# Tuning an antibody against a Streptomyces DUF5133 protein

The target was a DUF5133 domain-containing protein from Streptomyces.

Target sequence: MITPQPQILRALLARYADARIMQFENDTAANRSVLDDIAYTLCVTTGTCGIEEALATADDFLAGQQRAARAPRLSAPDTTPVSPTLAA

Starting antibody Fv, numbered sequentially along each chain: VH: QVQLVQSGAEVKKPGASVKVSCKAFGYTYIILLIHWVRQAPGQGLEWVGWIILELGYTNYAQKFQGRVTMTRDTSISTAYMELSRLRSDDTAVYYCARVNPSEKAFDIWGQGTMVTVSS VL: DIQMTQSPSSVSASVGDRVTIACRASESIGKKLNWYQQRPGKAPQLLIYAASNLQSGVPSRFSGSGSGTDFTLTINSLQPEDFATYYCQQLNPQYATFGGGTKLEIK

Co-folded model of the target and the binder:
């Protein structure tokens, strides 16, 4: 079972967003193919079967990372986020 | 047009390792997902695993965990599959194949690499 | 993991016959079912993707049907070049599973 690193997942989401923009701005077979490739890669890395589910799964995972990473910024020493270690 | 060209046949002794290469020609897409499949003589097709060339992420069939390693060299569009601690029942033709992300199928296959493991 | 069961394991038929090959998944896979043809000594070739779509260049005598767990490959008017082994495959984003294969022998 593969659990993606948050950095890799963020990069894939950014590339997906860019590919969406490129395809909307210039509707070509090449741009469609790039979009399909990245969408499939997101499905593979999130363990999902469709792009909508992949995006939702990625958002949930990254939101969980954000909650785990948020520690009180006021010199309170009693909070250490337990970072979820979901990938190796 | 896209082609996958594999390295030549290998003969190995039990306990050794083998590394098979799969080079993509004519590929114009940014992300290449390569699967490896093997076929023992007279037998069916058996899935080994996949690698995403750009990312280096892999997934292996449970049967091969601990013995298979898939790597890549993105500068030459080449995937590698290494199988260690070889046994006679690892004798097979090893294929690479790409996933077409629109069809969700293996539309392009390499020609196969025969790996023979014998004393 | 999803298991694929293919039947029959072999079939003998004459030129001009209609042949059907069955494939069953251990759980619903929707239409995520592919068919491959493998001629002796050659790599497999994609015949049908998404259960029923013919790959470019595949003769119209081939057809696929099914959804969920039960799928069929049909060859109408069998030709000598159809002597081969046929494999069904489920493919999801995480792994692939092949059926055991059906060897088609021409009488």
């Amino acid at each position: 079972m593969i659990t993606p690193q948050p950095q890799i997942l963020r990069a894939l989401l950014a590339r997906y967003a860019d590919a969406r923009i490129m395809q909307f701005e210039n509707d070509t077979a090449a741009n469609r193919s790039v979009l399909d490739d990245i969408a499939y890669t997101l499905c593979v890395t999130t363990g999902t079967c469709g792009i909508e589910e992949a995006l939702a799964t990625a958002d949930d995972f990254l939101a969980g990372q954000q909650r785990a990473a948020r520690a009180p910024r006021l010199s309170a020493p009693d909070t250490t986020p337990v970072s979820p270690t979901l990938a190796a | 047009q896209v082609q996958l060209v594999q390295s030549g046949a290998e003969v190995k002794k039990p306990g050794a390792s083998v590394k098979v290469s799969c080079k993509a020609f004519g590929y114009t897409y940014i992300i290449l997902l390569i699967h490896w499949v093997r076929q023992a003589p007279g037998q069916g097709l058996e899935w080994v695993g996949w690698i995403i060339l750009e990312l280096g992420y892999t997934n292996y069939a449970q049967k091969f965990q601990g013995r298979v390693t898939m790597t890549r060299d993105t500068s030459i569009s080449t995937a590698y599959m290494e199988l260690s601690r070889l046994r006679s029942d690892d004798t097979a033709v090893y294929y690479c194949a790409r996933v077409n992300p629109s069809e969700k199928a293996f539309d392009i296959w390499g020609q196969g690499t025969m790996v023979t493991v014998s004393s | 993991d999803i298991q694929m069961t293919q039947s029959p394991s072999s079939v003998s038929a004459s030129v001009g016959d209609r042949v059907t090959i069955a494939c069953r998944a251990s759980e619903s896979i929707g239409k995520k079912l592919n068919w491959y043809q493998q001629r002796p000594g050659k790599a497999p070739q994609l015949l049908i993707y998404a259960a029923s779509n013919l790959q470019s260049g595949v003769p119209s005598r081939f057809s696929g049907s099914g959804s969920g767990t039960d799928f069929t490959l049909t060859i109408n008017s069998l030709q000598p070049e159809d002597f081969a082994t046929y494999y069904c495959q489920q493919l999801n984003p995480q792994y692939a599973t092949f059926g055991g294969g059906t060897k088609l022998e021409i009488k």

Every structure and outcome here was computed rather than measured.

## Round 1: Heavy Leu33Trp

Should heavy Leu33Trp be adopted, the prediction ran, the target would be held more weakly. The leucine, in CDR-H1, lay against target Tyr40 and Val44. Tryptophan kept both and added a hydrogen bond to target Thr41, so the contacts alone did not explain the loss. Its bulk may have been awkward so close to the target helix. The starting design remained the running best.

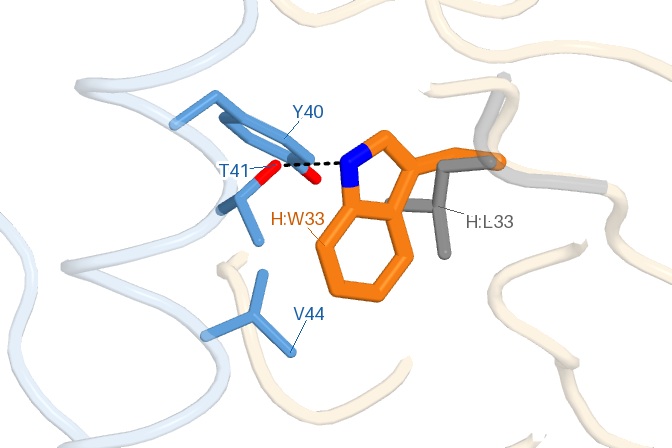
Heavy Leu33Trp, with the old side chain in gray, the new one in orange, and target Tyr40, Thr41 and Val44 in blue. These views use one predicted model apiece and draw its polar contacts as dashes; the text goes by what most predictions agree on, which may be fewer bonds.

## Round 2: Light Pro93Met

It was light Pro93Met that was evaluated next, and it gave a looser predicted binder than the running best. The CDR-L3 proline nestled against target Cys43, Val44 and Cys49, where a helix gives way to a loop. Methionine traded target Cys49 for Tyr40. Proline's compact, rigid ring probably suited this corner better than a long, flexible chain, and it stayed.

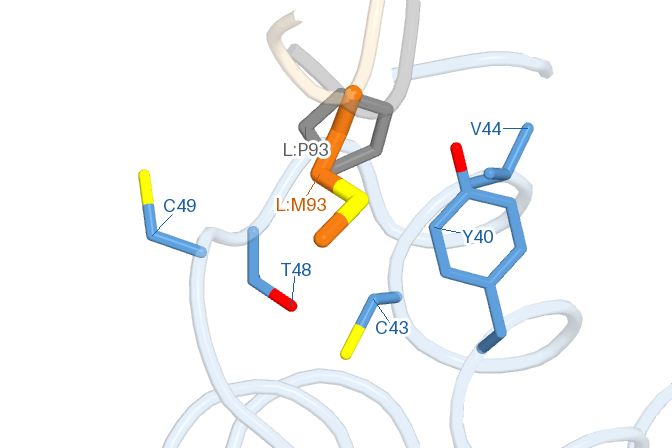
Light Pro93Met beside target Tyr40, Cys43, Val44, Thr48 and Cys49.

## Round 3: Heavy Pro101Asn

Within the binder, the heavy Pro101Asn change decreased predicted affinity for the target. This CDR-H3 proline rested on target Asp36, Asp37 and Tyr40. Asparagine formed a hydrogen bond to target Asp37 but let go of Asp36. The new bond apparently did not make up for the ring's fit or its restraint on the loop, and the mutation was dropped.

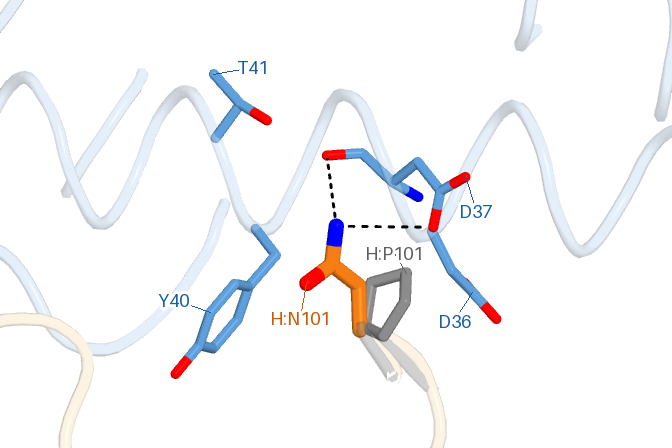
Heavy Pro101Asn near target Asp36, Asp37, Tyr40 and Thr41, with the old binder laid onto the new pose.

## Round 4: Light Gln94Tyr

With light Gln94Tyr, the design ranked far below the running best in predicted binding. The glutamine had touched target Gly47, in the loop after the helix. The variant could not be placed reliably on the target, leaving no new contacts to interpret. An aromatic ring may simply have been too large here. Glutamine was kept.

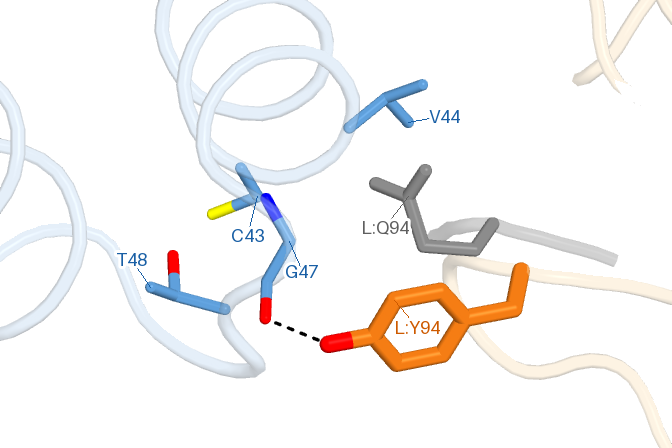
Light Gln94Tyr with target Cys43, Val44, Gly47 and Thr48.

## Round 5: Heavy Trp50Val

The computed result for heavy Trp50Val was essentially unaltered binding. The CDR-H2 tryptophan leaned on target Val44, whereas valine found no lasting partner. Meanwhile, heavy Ile31 gained contact with target Arg15 and a backbone hydrogen bond to target Asp37. Either the tryptophan contributed little or those gains offset its removal. The running best did not change.

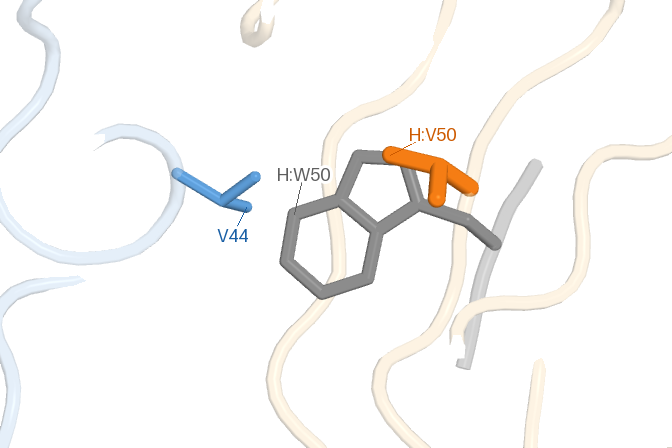
Heavy Trp50Val beside target Val44.

## Round 6: Heavy Ile31Asp, Trp50Val, Tyr57Thr and Pro101Lys

Our model suggested that heavy Ile31Asp, Trp50Val, Tyr57Thr and Pro101Lys together hindered recognition of the target. Heavy Ile31 had fitted against target Ile38 and Thr41, while aspartate only skimmed the surface. Heavy Tyr57 had covered target Ile2, Pro4, Ile8 and Thr45, while threonine just grazed the last of these.

Heavy Val50 again lacked a partner, heavy Lys101 hydrogen-bonded to target Thr41, and the antibody shifted position. Lost hydrophobic contact was a plausible cause, but no single mutation could be blamed. None was kept.

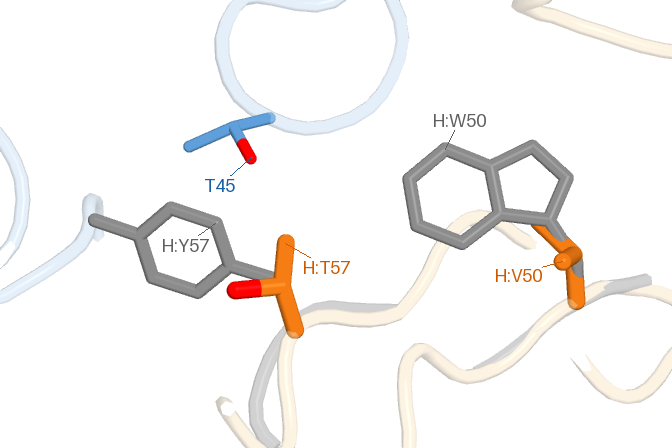
Heavy Tyr57Thr and Trp50Val with target Thr45, the old binder laid onto the new pose.

## Round 7: Heavy Tyr57Trp

Were heavy Tyr57Trp adopted, the target would be expected to be held more weakly. Tryptophan met the same target residues as tyrosine, namely Ile2, Pro4, Ile8 and Thr45, so the contacts offered no explanation. A larger ring evidently brought no advantage on this mostly nonpolar patch, and tyrosine stayed.

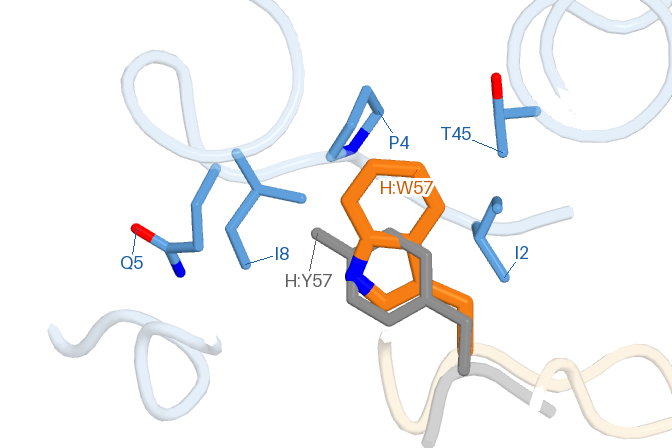
Heavy Tyr57Trp against target Ile2, Pro4, Gln5, Ile8 and Thr45.

## Round 8: Heavy Leu33Gln, Ile52Leu, Leu55Ile and Lys104Arg

It was the combination of heavy Leu33Gln, Ile52Leu, Leu55Ile and Lys104Arg that came next, and it gave a tighter predicted binder than the running best. Heavy Gln33 gave up target Val44 but hydrogen-bonded to target Tyr40. Heavy Leu52 settled onto that valine, which isoleucine had only brushed, and heavy Ile55 kept target Ile8 and Leu12.

Heavy Arg104 lay along target Tyr40, as lysine had, and added a hydrogen bond to the backbone of target Cys49. The new polar bonds may have helped, though this round could not apportion credit. The variant became the running best.

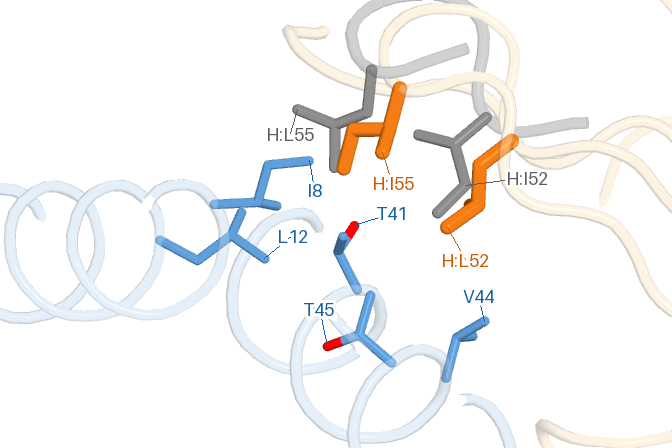
Heavy Leu55Ile and Ile52Leu with target Ile8, Leu12, Thr41, Val44 and Thr45.

## Round 9: Heavy Ile31His, Pro101Tyr and Arg104Tyr, light Gln94Asn

Within the binder, heavy Ile31His, Pro101Tyr and Arg104Tyr plus light Gln94Asn sharply decreased predicted affinity. In the running best, those heavy residues had engaged target Asp36, Asp37, Tyr40, Thr41 and Cys49, while light Gln94 hydrogen-bonded to the backbone of target Cys43 and Val44. No trustworthy bound arrangement emerged for the variant, so the damage could not be traced to one mutation. All were discarded.

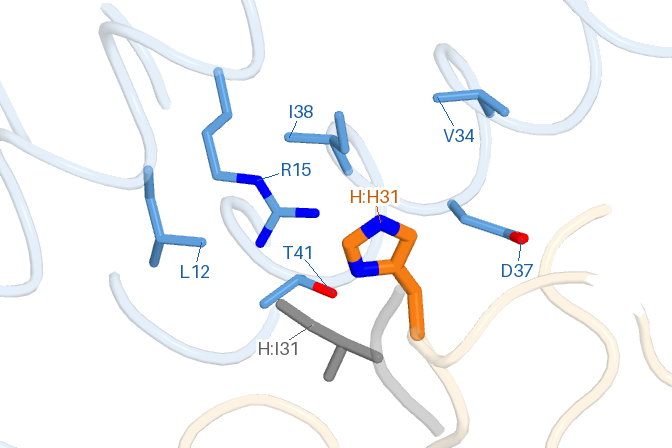
Heavy Ile31His with target Leu12, Arg15, Val34, Asp37, Ile38 and Thr41.

## Round 10: Light Lys32Glu

With light Lys32Glu, the design ranked alongside the running best in predicted binding. Neither lysine nor glutamate made consistent contact with the target from this CDR-L1 position. That probably explains why even a charge reversal mattered so little. The mutation was not carried forward.

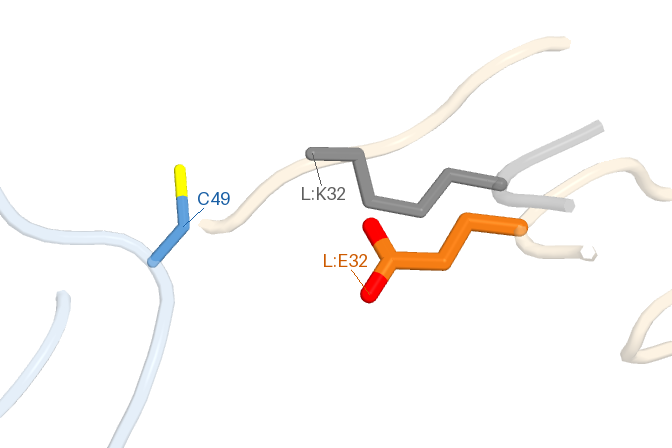
Light Lys32Glu with target Cys49.

## Round 11: Heavy Arg104Tyr

The computed result for heavy Arg104Tyr alone was weaker binding. Tyrosine still lay against target Tyr40 but lacked arginine's hydrogen bond to the backbone of target Cys49. New contacts elsewhere, including heavy Tyr29 with target Asp37 and light Asn92 with target Cys49, did not compensate. Arginine's long reach to the backbone seemed to matter, and it was retained.

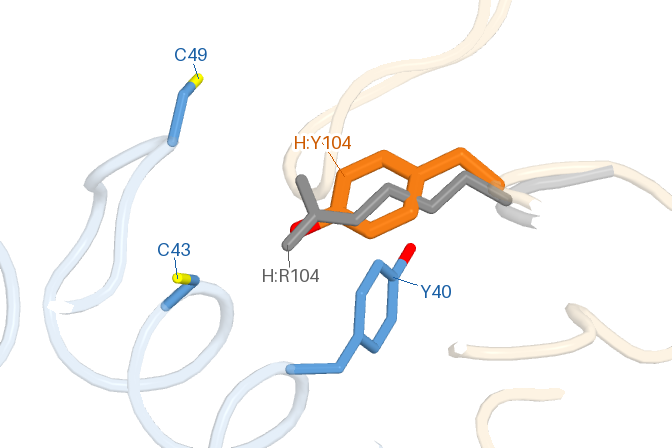
Heavy Arg104Tyr near target Tyr40, Cys43 and Cys49, with the old binder laid onto the new pose.

## Round 12: Heavy Arg104Gly

Our model suggested that heavy Arg104Gly hindered recognition of the target. Removing the side chain cost both the contact with target Tyr40 and the bond to target Cys49. As in the previous round, light Asn92 reached target Cys49 and light Gln94 bonded to the backbone of target Thr48, without rescuing the design. Arginine, which offers both a surface to lean on and a hydrogen-bonding tip, stayed.

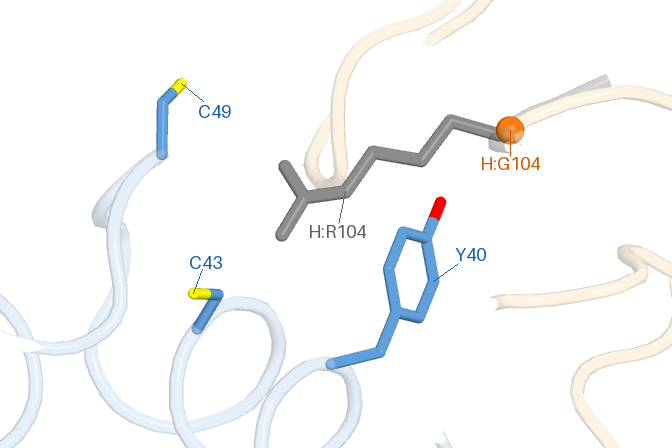
Heavy Arg104Gly beside target Tyr40, Cys43 and Cys49.

## Round 13: Heavy Tyr57His

Should heavy Tyr57His be adopted, the model indicated, the target would be held more weakly. In the running best, tyrosine covered target Ile2, Pro4, Ile8 and Thr45 and hydrogen-bonded to the backbone of target Gln5. Histidine retained only target Pro4, and heavy Ile55 also slipped off target Leu12. The smaller, more polar ring probably could not span the patch, and it was rejected.

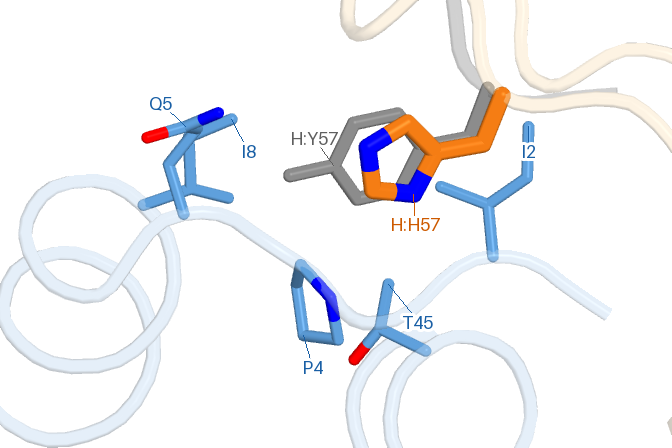
Heavy Tyr57His with target Ile2, Pro4, Gln5, Ile8 and Thr45.

## Round 14: Heavy Ile55Leu

It was heavy Ile55Leu, a return to the starting residue, that was evaluated here, and it gave a tighter predicted binder than the running best. Leucine kept target Ile8 but not Leu12. Elsewhere, heavy Tyr29 gained target Asp37, while light Gln94 lost its bond to the backbone of target Cys43.

These mixed changes did not clearly explain the gain, though leucine branches farther from the backbone and may have sat more comfortably. The result suggested that round 8 owed its improvement to its other mutations. This variant became the running best.

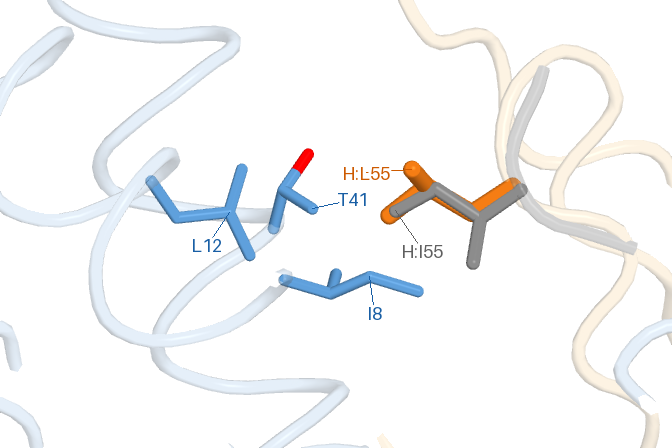
Heavy Ile55Leu near target Ile8, Leu12 and Thr41, with the old binder laid onto the new pose.

## Round 15: Light Asn92Phe

Within the binder, the light Asn92Phe change did not appreciably alter predicted affinity. Asparagine had only grazed target Tyr40 and Cys49. Phenylalanine made fuller contact with that cysteine, as did light Lys32, but extra contact at this edge apparently added little. Asparagine was kept.

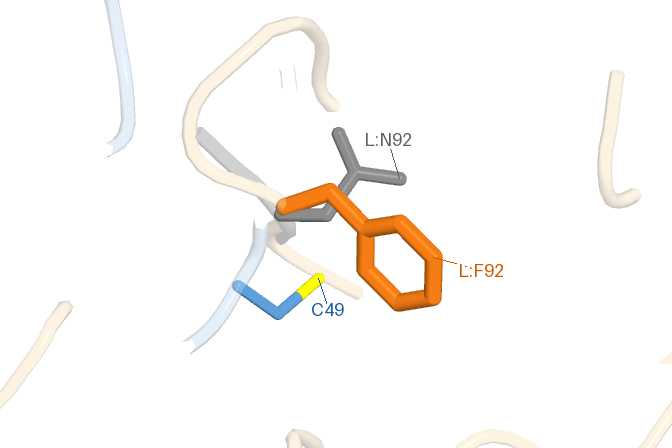
Light Asn92Phe beside target Cys49.

## Round 16: Heavy Tyr29Val, Leu55Val and Gly56Ala, light Pro93Leu

With heavy Tyr29Val, Leu55Val and Gly56Ala plus light Pro93Leu, the design ranked far below the running best in predicted binding. Light Leu93 touched target Cys43 and Thr48 but gave up proline's hold on target Tyr40, Val44 and Cys49. Heavy Val55 reached target Ile8 and Leu12, while heavy Val29 and Ala56 had no stable partners.

The antibody also moved, and heavy Ile30 and Ile31 lost their backbone hydrogen bonds to target Asp37. Disruption across both chains probably accounted for the large drop, although no mutation was isolated. The set was dropped.

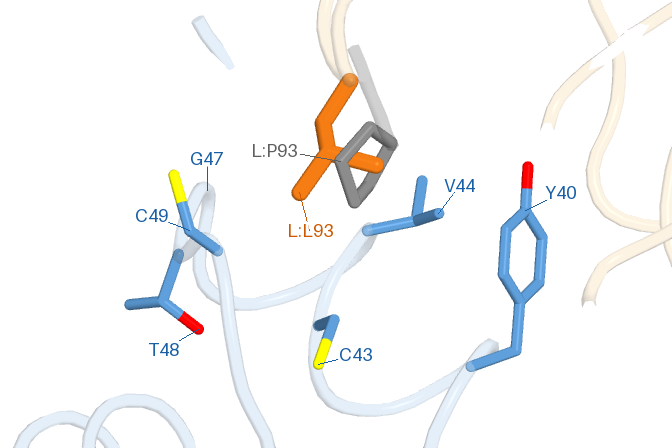
Light Pro93Leu with target Tyr40, Cys43, Val44, Gly47, Thr48 and Cys49.

## Round 17: Heavy Ile31Tyr

The computed result for heavy Ile31Tyr was tighter binding. Tyrosine preserved isoleucine's contact with target Thr41 and its backbone hydrogen bond to target Asp37. It also reached target Leu12 and turned a simple contact with target Arg15 into a hydrogen bond. A ring tipped with a hydroxyl plausibly suited this mix of nonpolar and charged neighbors.

Elsewhere, heavy Tyr29 eased off target Asp37, light Asn92 met target Cys49, and light Gln94 regained its bond to target Cys43. The variant became the running best.

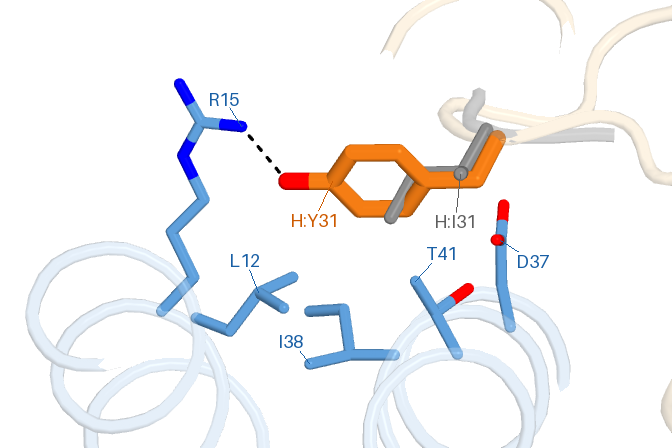
Heavy Ile31Tyr among target Leu12, Arg15, Asp37, Ile38 and Thr41.

## Round 18: Heavy Tyr29Phe, Tyr31Phe and Tyr57Pro, light Pro93Ser

Our model suggested that heavy Tyr29Phe, Tyr31Phe and Tyr57Pro plus light Pro93Ser hindered recognition of the target. Heavy position 29 remained marginal. Heavy Phe31, lacking the hydroxyl, lost the bond to target Arg15, and heavy Pro57 kept only target Ile2. Light Ser93 hydrogen-bonded to the backbone of target Cys43 and Thr48 but left target Tyr40 and Cys49. Any of these losses could have contributed, and none of the mutations was kept.

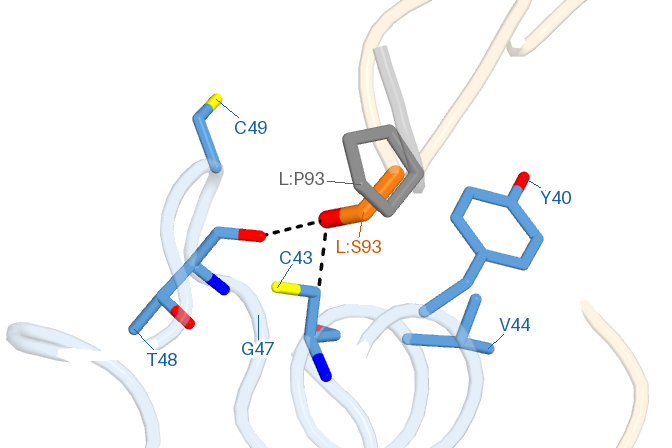
Light Pro93Ser with target Tyr40, Cys43, Val44, Gly47, Thr48 and Cys49.

## What this target wants from a binder

The best design overall came from round 17 and ranked far above the start in predicted binding, with a confidently modelled interface. It carried heavy Ile31Tyr, Leu33Gln, Ile52Leu and Lys104Arg.

Final sequence: VH: QVQLVQSGAEVKKPGASVKVSCKAFGYTYIYLQIHWVRQAPGQGLEWVGWILLELGYTNYAQKFQGRVTMTRDTSISTAYMELSRLRSDDTAVYYCARVNPSERAFDIWGQGTMVTVSS VL: DIQMTQSPSSVSASVGDRVTIACRASESIGKKLNWYQQRPGKAPQLLIYAASNLQSGVPSRFSGSGSGTDFTLTINSLQPEDFATYYCQQLNPQYATFGGGTKLEIK

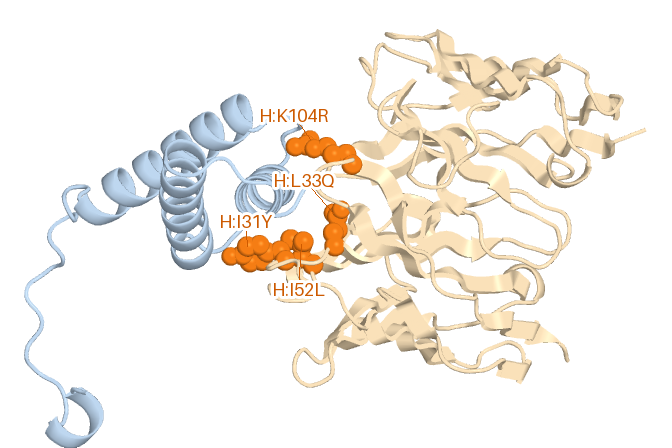
The whole final complex, with the target in pale blue, the binder in pale orange and side chains that differ from the start as orange spheres.

The predictions favored surrounding target Tyr40 with a mix of nonpolar surface, from heavy Val99 and Pro101, and hydrogen-bonding side chains, from heavy Gln33 and Arg104. The arginine also reached the backbone of target Cys49. Along the same helix, heavy Ser102 bonded to target Asp36, and the backbone of heavy residues 30 and 31 held target Asp37. Around target Cys43 and Val44, the preferred partners were a compact proline at light 93 and a backbone-bonding glutamine at light 94, with heavy Leu52 against the valine.

Toward the target's N-terminus, the predictions favored tyrosines that supplied both a ring and a hydrogen bond: heavy Tyr31 for target Leu12 and Arg15, and heavy Tyr57 for target Ile2, Pro4 and Gln5. At heavy 55, beside target Ile8, leucine did better than isoleucine.

They disfavored large aromatics at heavy 33 or light 94, other rings at heavy 57, and the tested replacements for heavy Arg104 and both interface prolines. Mutations at heavy 50, light 32 and light 92 made little difference, and an added contact did not by itself mean tighter predicted binding.